# Nanobody variants against an Olsenella GIY-YIG domain protein

The target is a GIY-YIG catalytic domain protein from Olsenella, and the sequence may cover just one domain. Its site combines a loop rich in glycine, neighboring helices carrying several glutamates, and a strand surface with a tyrosine.

Target: MPEAEPSAGQKGRPVSGESAPKPRTYYVYVLECEDGSLYSGITTDVVRRLREHLSQRPPGARYTQRHRPVGLRGLWACEGRSPACRLEWRLHHASRPQKLELLAAPELAGGEWGPVGKEERLVLWEEAVVPTGA

Starting nanobody (VHH): QVQLQESGGGLVQPGGSLRLSCAASGFTFSDRTTYWVRQAPEKGLEWVSTISGGSGSIYYKDSVKGRFTVSRDNAKNTLYLQMNSLKPEDAAQYYCATLIRISSRLDLYRGQGTQVTVSS

This is the structural model for those sequences.
Amino acid sequence: MPEAEPSAGQKGRPVSGESAPKPRTYYVYVLECEDGSLYSGITTDVVRRLREHLSQRPPGARYTQRHRPVGLRGLWACEGRSPACRLEWRLHHASRPQKLELLAAPELAGGEWGPVGKEERLVLWEEAVVPTGA
Amino acid sequence: QVQLQESGGGLVQPGGSLRLSCAASGFTFSDRTTYWVRQAPEKGLEWVSTISGGSGSIYYKDSVKGRFTVSRDNAKNTLYLQMNSLKPEDAAQYYCATLIRISSRLDLYRGQGTQVTVSS
């Protein structure tokens, strides 16, 4: 279950574009799994969500419970939940070649989504695989 | 405290050039992905360019490829955007932005912006 749902018990905010408060940053991510498959989702907290997937138990997704994630293959930042949901929808409805094309040229997502470079994706991944010190 | 201060905006004619700067302080600049984003009146925020901390990943919005060049000087904690062949559609408030770790989350933080106006 992606964390794309901060709506539970949260700010009660309208989704219209230029509403006064700054929209919350959302991330659209693509995981590569050990069998080469790709899993996409959205979140407001990348490291926490990666840790959930890596645990291979709830609240991680059923898919990644059966297919161990091995890398953070793609990541985009955007402002607000709506653009995150739109890109996630595109990824869910894309063929594998289309997903691979977008991962190779992430700027093709469009102007609402800022690609996160490989160096930062690796830093986030490395943090997620280390046990939390809390 | 985290600060991003954009400068270098102004009024240019179509086809002209500007170089934007973003001075960063209050965080470790050299290991952060940074962005240029822009917003025209009555439009949403538009991503323009990404550059990673080591400059190993650089991305541009298609409509600016070949015209804009992002770069960074980590010794000066400064991000740059060289804008050539400016068009009326490039007119906007330009912001630099970075992902800032707050507690367990990364949030996008941006400065106050600098205005780019392209007059016909």

All structures and binding effects here are computed, not measured. Numbering runs sequentially along each chain, without an antibody scheme. Mutations are always in the binder, and each mutant is compared with the parent, meaning the best design so far.

## CDR2 and the CDR3 hydrophobic contacts

The CDR2 mutation p.Gly54Lys is predicted to be tolerated, with no real change, so the parent stays. Gly54 makes a backbone hydrogen bond to target Glu119, which the lysine only grazes, while binder Leu99 gains contact with target Glu120. A positive charge near a glutamate does not guarantee a salt bridge.

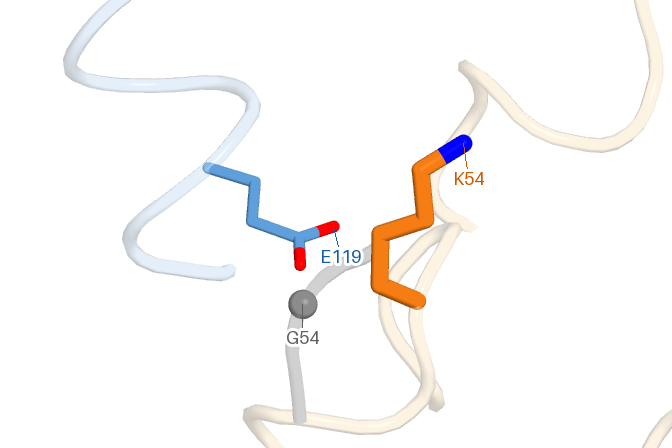
p.Gly54Lys beside target Glu119, with the old residue gray, the new one orange and the target blue. Each close-up shows one of several predicted models, with close polar atoms joined by dashes; the text follows the consensus of the predictions, so the two can differ.

The mutant carrying p.Leu106Val and p.Leu108Gln underperforms badly in silico. In the parent's CDR3, Leu106 hydrogen-bonds through its backbone to target Tyr27 and rests against target Leu124, while Leu108 makes only glancing contacts. The mutant cannot be placed reliably; shortening Leu106 may cost hydrophobic contact, but neither mutation is isolated.

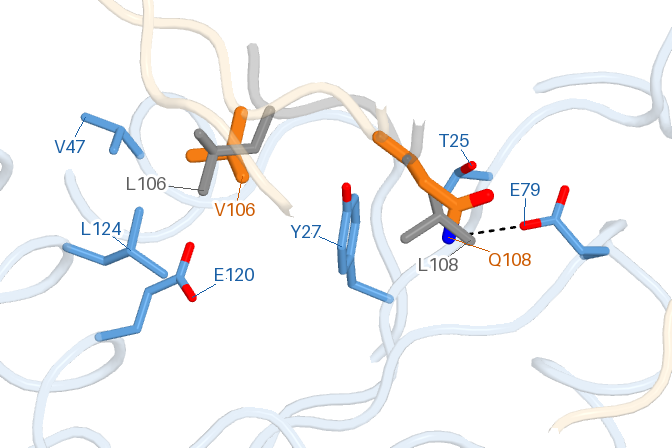
p.Leu106Val and p.Leu108Gln with target Thr25, Tyr27 and Leu124.

Combining p.Leu99Asp with p.Asp107Glu is predicted to be severely damaging. Binder Leu99 lies against target Tyr27, whereas binder Asp107 only skims target Thr25 and Tyr27. No dependable complex emerges. Burying a carboxylate in place of leucine is a plausible cause, though both mutations could contribute.

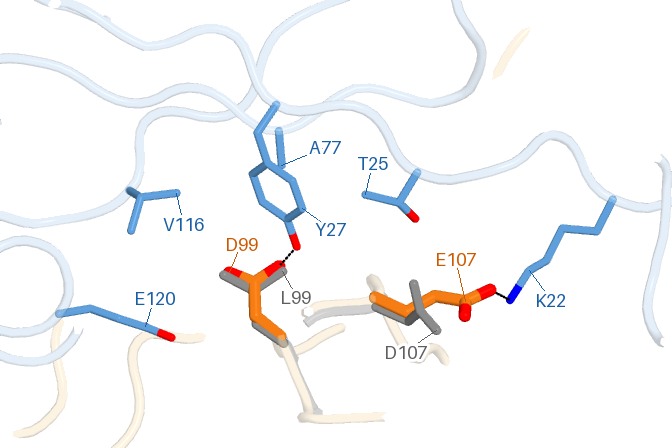
p.Leu99Asp and p.Asp107Glu near target Thr25, Tyr27 and Glu120.

With p.Ser57Val and p.Leu99Phe, the nanobody is expected to be a weaker binder. In CDR2, Ser57 touches target Gly117 and hydrogen-bonds to the backbone of target Lys118. Valine has no polar side-chain group, and phenylalanine needs more room beside target Tyr27, but the mutant's placement is too uncertain to show which matters.

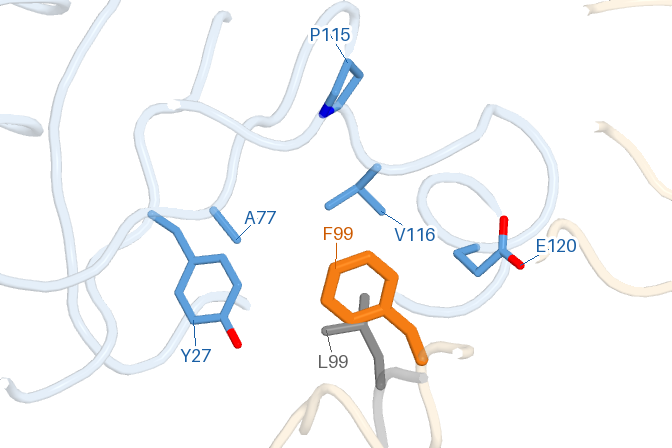
p.Leu99Phe among target Tyr27, Ala77 and Val116.

The single mutation p.Ser57Glu is computed to be favorable and is carried forward. Glu57 keeps the contact with target Gly117 and the hydrogen bond to the Lys118 backbone, and now also lies against Lys118. A longer polar side chain seems to cover more surface here, perhaps helped by the lysine's opposite charge, although no salt bridge is modelled.

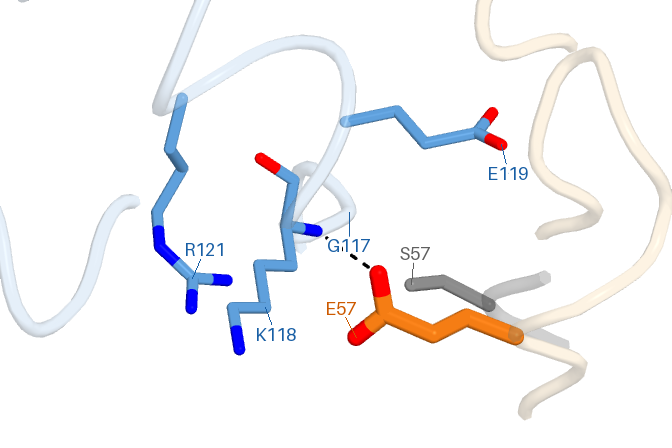
p.Ser57Glu alongside target Gly117, Lys118 and Glu119.

## The acidic helices, target loop and strand edge

Together, p.Arg105His and p.Leu106Tyr underperform the new parent in silico. His105 keeps contact with target Asp45 and removes a positive charge near target Arg24. Tyr106 retains the leucine's contacts, reaches target Val47 and hydrogen-bonds to target Glu127, while framework Leu45 gains a backbone hydrogen bond to target Glu79. These apparent gains do not explain the result.

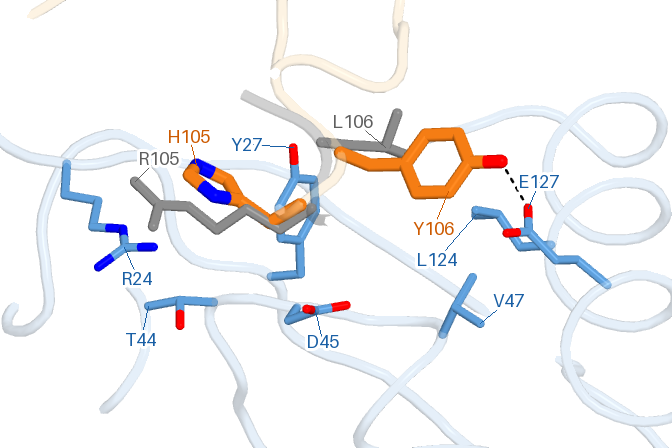
p.Arg105His and p.Leu106Tyr with target Arg24, Asp45, Val47 and Glu127.

Pairing p.Tyr35Leu with p.Gly53Ile is computed to be unfavorable. In CDR1, Tyr35 sits against target Gly114 and hydrogen-bonds to the backbone of target Pro115; leucine loses that bond and scarcely reaches Gly114. Position 53 trades a backbone hydrogen bond to target Glu119 for packing against Glu119 and Glu120, and binder Arg101 comes near the like-charged target Arg51. Any of these changes could contribute.

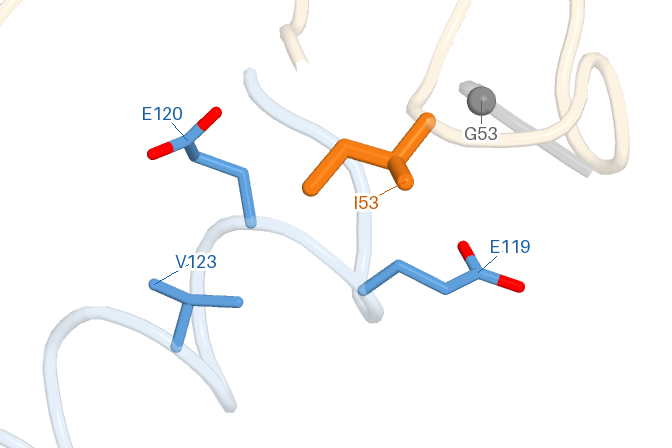
p.Gly53Ile facing target Glu119, Glu120 and Val123.

A mutant with p.Tyr59Ile and p.Leu108Ser is expected to be a much weaker binder. The parent's Tyr59 spans target Pro106, Glu107 and Pro115, while its Leu108 meets target Thr25 and makes a backbone hydrogen bond to target Lys22. Aromatic rings stack well on proline, so losing one may matter, but the pair yields no trustworthy complex to inspect.

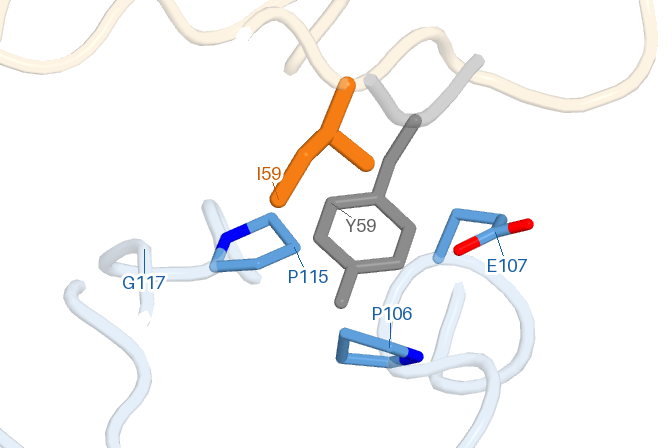
p.Tyr59Ile with target Pro106, Glu107 and Pro115.

In CDR3, p.Arg101Tyr is predicted to be highly damaging. Arg101 forms a salt bridge with target Glu127, which neutral tyrosine cannot reproduce. The mutant has no reliable binding orientation, suggesting that this charge pair helps anchor the loop.

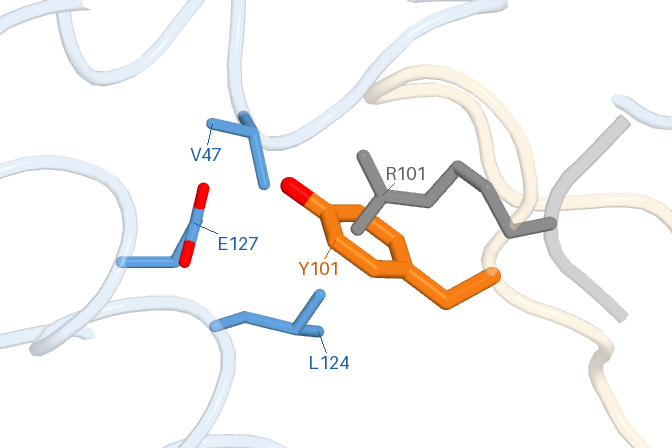
p.Arg101Tyr near target Val47, Leu124 and Glu127.

The p.Leu108Tyr mutant underperforms in silico. Tyrosine still meets target Thr25, but the backbone hydrogen bond to target Lys22 disappears. The larger ring may displace the main chain, which is how a side-chain mutation can cost a backbone interaction.

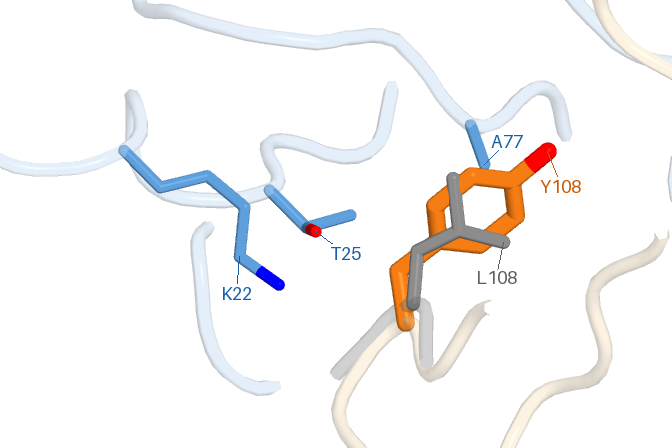
p.Leu108Tyr beside target Lys22 and Thr25.

On its own, p.Tyr35Thr is computed to be strongly unfavorable. The parent's contacts with target Gly114 and Pro115 give way to an uncertain arrangement. Threonine keeps a hydroxyl but, like leucine earlier, is probably too short to do the tyrosine's job.

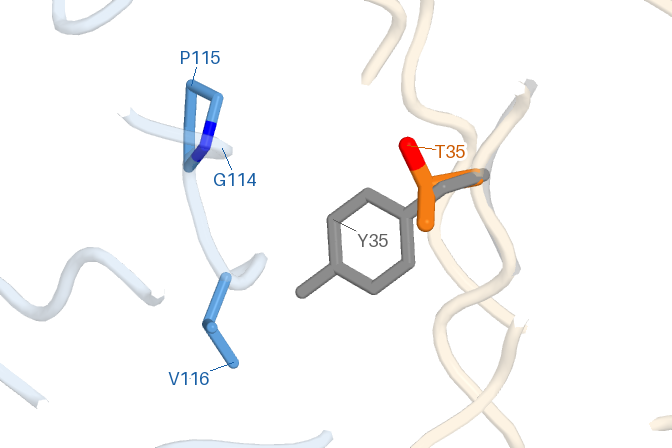
p.Tyr35Thr with target Gly114, Pro115 and Val116.

## In and around the Tyr27-facing surface

The combination of p.Thr34Met and p.Ile100Leu outperforms the parent in silico, and both mutations are kept. Neither position holds a consistent target contact before or after, and binder Leu99 loses a contact with target Val116. The contacts do not account for the gain; better internal support for CDR1 or CDR3 is one possibility.

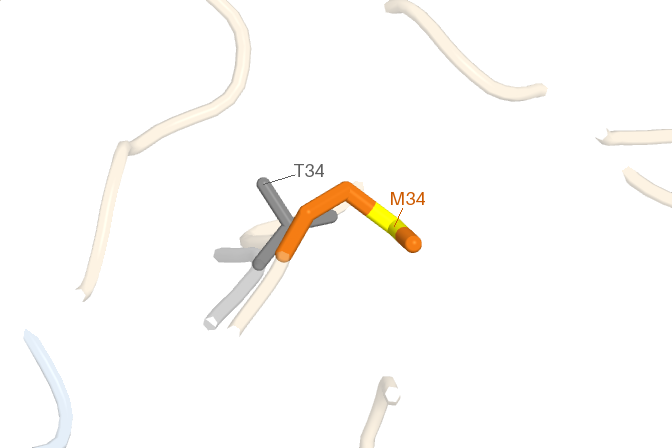
p.Thr34Met, with no target residue close enough to draw.

On this parent, p.Leu99Val is expected to give a far weaker binder. Leucine's contact with target Tyr27 dwindles to a light touch, suggesting that valine lacks the reach. Among other shifts, binder Glu57 loses a hydrogen bond to the backbone of target Glu119, and binder Arg101 approaches the positive target Arg51.

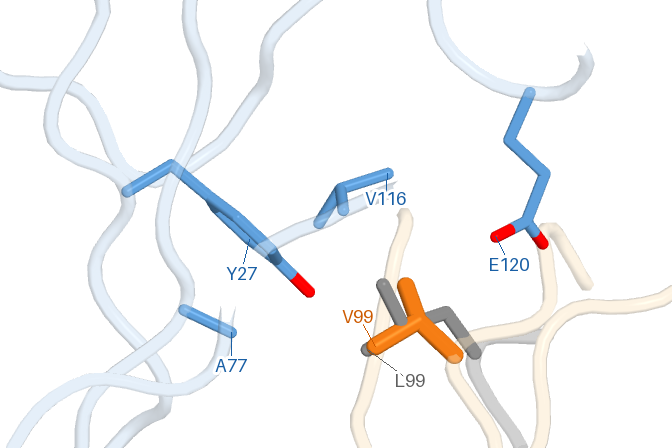
p.Leu99Val among target Tyr27, Ala77 and Glu120.

Introducing p.Ser104Glu with p.Leu106Ile is predicted to be very damaging. Binder Ser104 brushes target Asp45, whereas glutamate finds no lasting partner. Ile106 still meets target Leu124 but loses both packing and the backbone hydrogen bond with target Tyr27. Branching near the backbone may be poorly suited here, as with valine earlier, though the added acid could also be responsible.

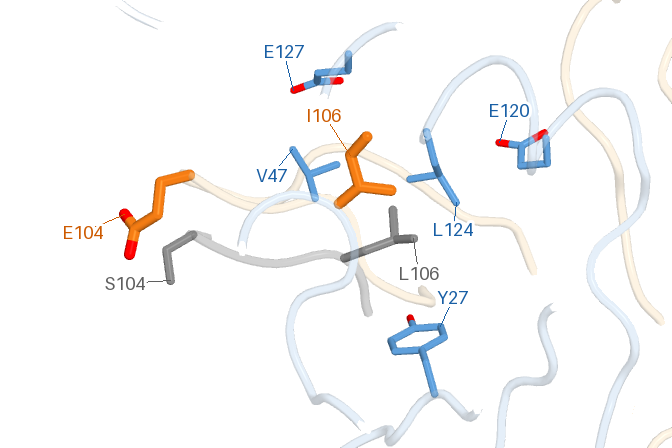
p.Ser104Glu and p.Leu106Ile with target Tyr27 and Leu124.

## The CDR2 tip and CDR3 side chains

The mutation p.Gly53Thr is predicted to be advantageous and joins the parent. Gly53 has only marginal contact with target Glu119 in this background; threonine nestles against it and hydrogen-bonds through both backbone and side chain. Binder Tyr35 gains a hydrogen bond to target Glu120, although binder Trp47 and Tyr59 lose contact with target Glu112 and Glu107, respectively. The hydroxyl, which isoleucine lacks, plausibly suits this acidic patch.

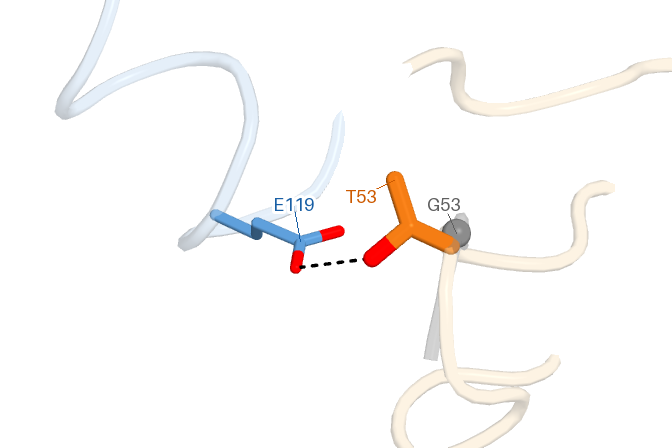
p.Gly53Thr beside target Glu119.

Taken alone, p.Leu99Phe underperforms by a wide margin in silico. The ring keeps contact with target Tyr27 and adds target Ala77 and Val116, but binder Lys65 no longer rests against target Glu107. Extra bulk may shift the whole nanobody, outweighing the local gains.

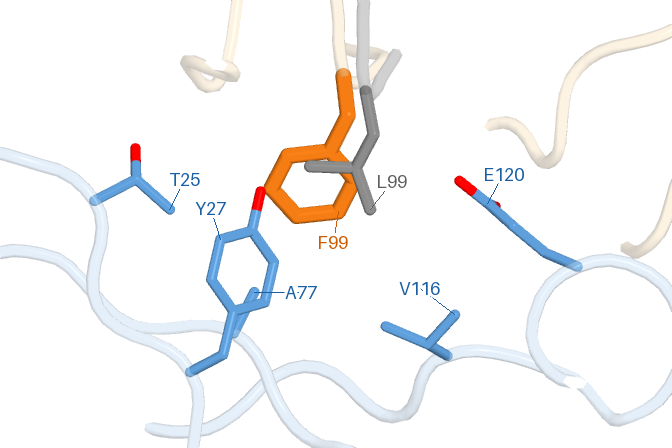
p.Leu99Phe with target Tyr27, Ala77 and Val116.

The effect of p.Arg105Gln is computed to be about neutral, and the parent keeps arginine. Glutamine removes the like charge near target Arg24 but gives up contact with target Asp45, only skimming target Arg24 and Thr44. The two effects may cancel.

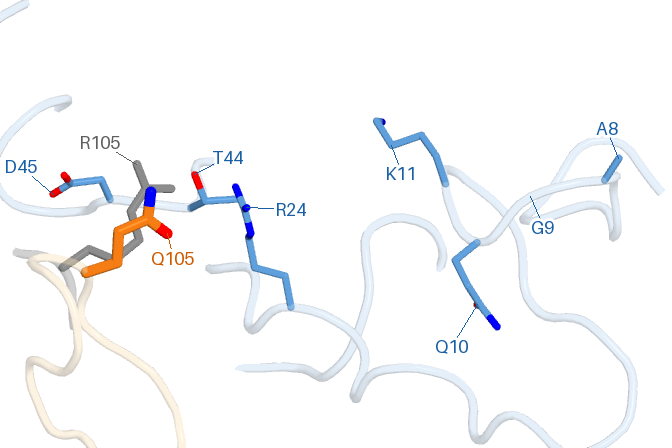
p.Arg105Gln near target Arg24, Thr44 and Asp45.

In the current background, p.Arg101Tyr is again expected to make a much weaker binder. The salt bridge to target Glu127 is removed and the complex cannot be modelled with confidence. The mutations accepted in between evidently do not compensate.

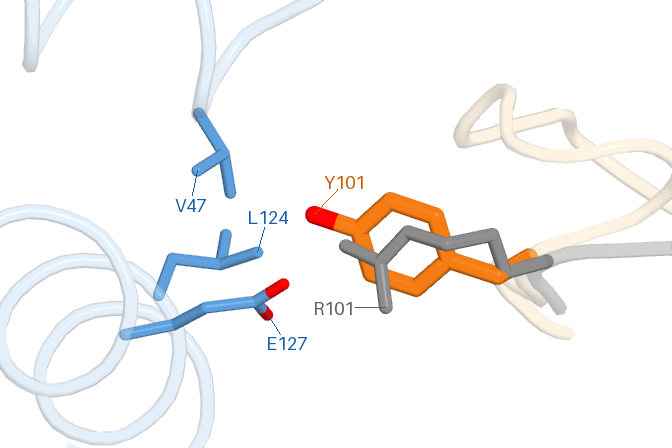
p.Arg101Tyr with target Val47, Leu124 and Glu127.

## The whole interface

The best design carries p.Thr34Met, p.Gly53Thr, p.Ser57Glu and p.Ile100Leu. It far outperforms the starting nanobody in silico, and its interface is predicted with confidence.

Final nanobody: QVQLQESGGGLVQPGGSLRLSCAASGFTFSDRTMYWVRQAPEKGLEWVSTISTGSGEIYYKDSVKGRFTVSRDNAKNTLYLQMNSLKPEDAAQYYCATLLRISSRLDLYRGQGTQVTVSS

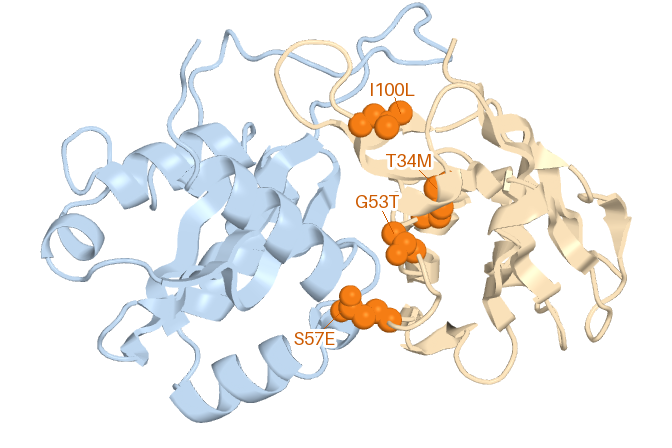
The final complex, with the target pale blue, the binder pale orange and side chains that differ from the start as orange spheres.

Along target Gly117 to Glu120, the predictions favor polar side chains that can hydrogen-bond: threonine at binder position 53, glutamate at 57 and a long-reaching tyrosine at 35. Aromatic residues cover the adjoining surface, with binder Tyr59 on target Pro106 and Pro115, and framework Trp47 on target Trp113 to Pro115. Trp47 also pairs backbone to backbone with target Gly111, and binder Lys65 forms a salt bridge with target Glu107, though neither framework position is varied here.

In CDR3, the predictions favor arginine at 101 opposite target Glu127, and leucines at 99, 106 and 108 against target Tyr27, Leu124 and Thr25, respectively. Binder Met34 and Leu100 are favored as a pair without steady target contact, while positions 54 and 105 tolerate the substitutions tried.

The changes to avoid are shrinking or enlarging Leu99, shortening Tyr35, placing tyrosine at 108 and removing the Arg101 charge. Replacing Tyr59 or Leu106 also looks risky, although that evidence comes only from double mutants. Extra contacts alone are a poor guide on this surface, where predicted binding seems to depend on side chains of fitting length and shape.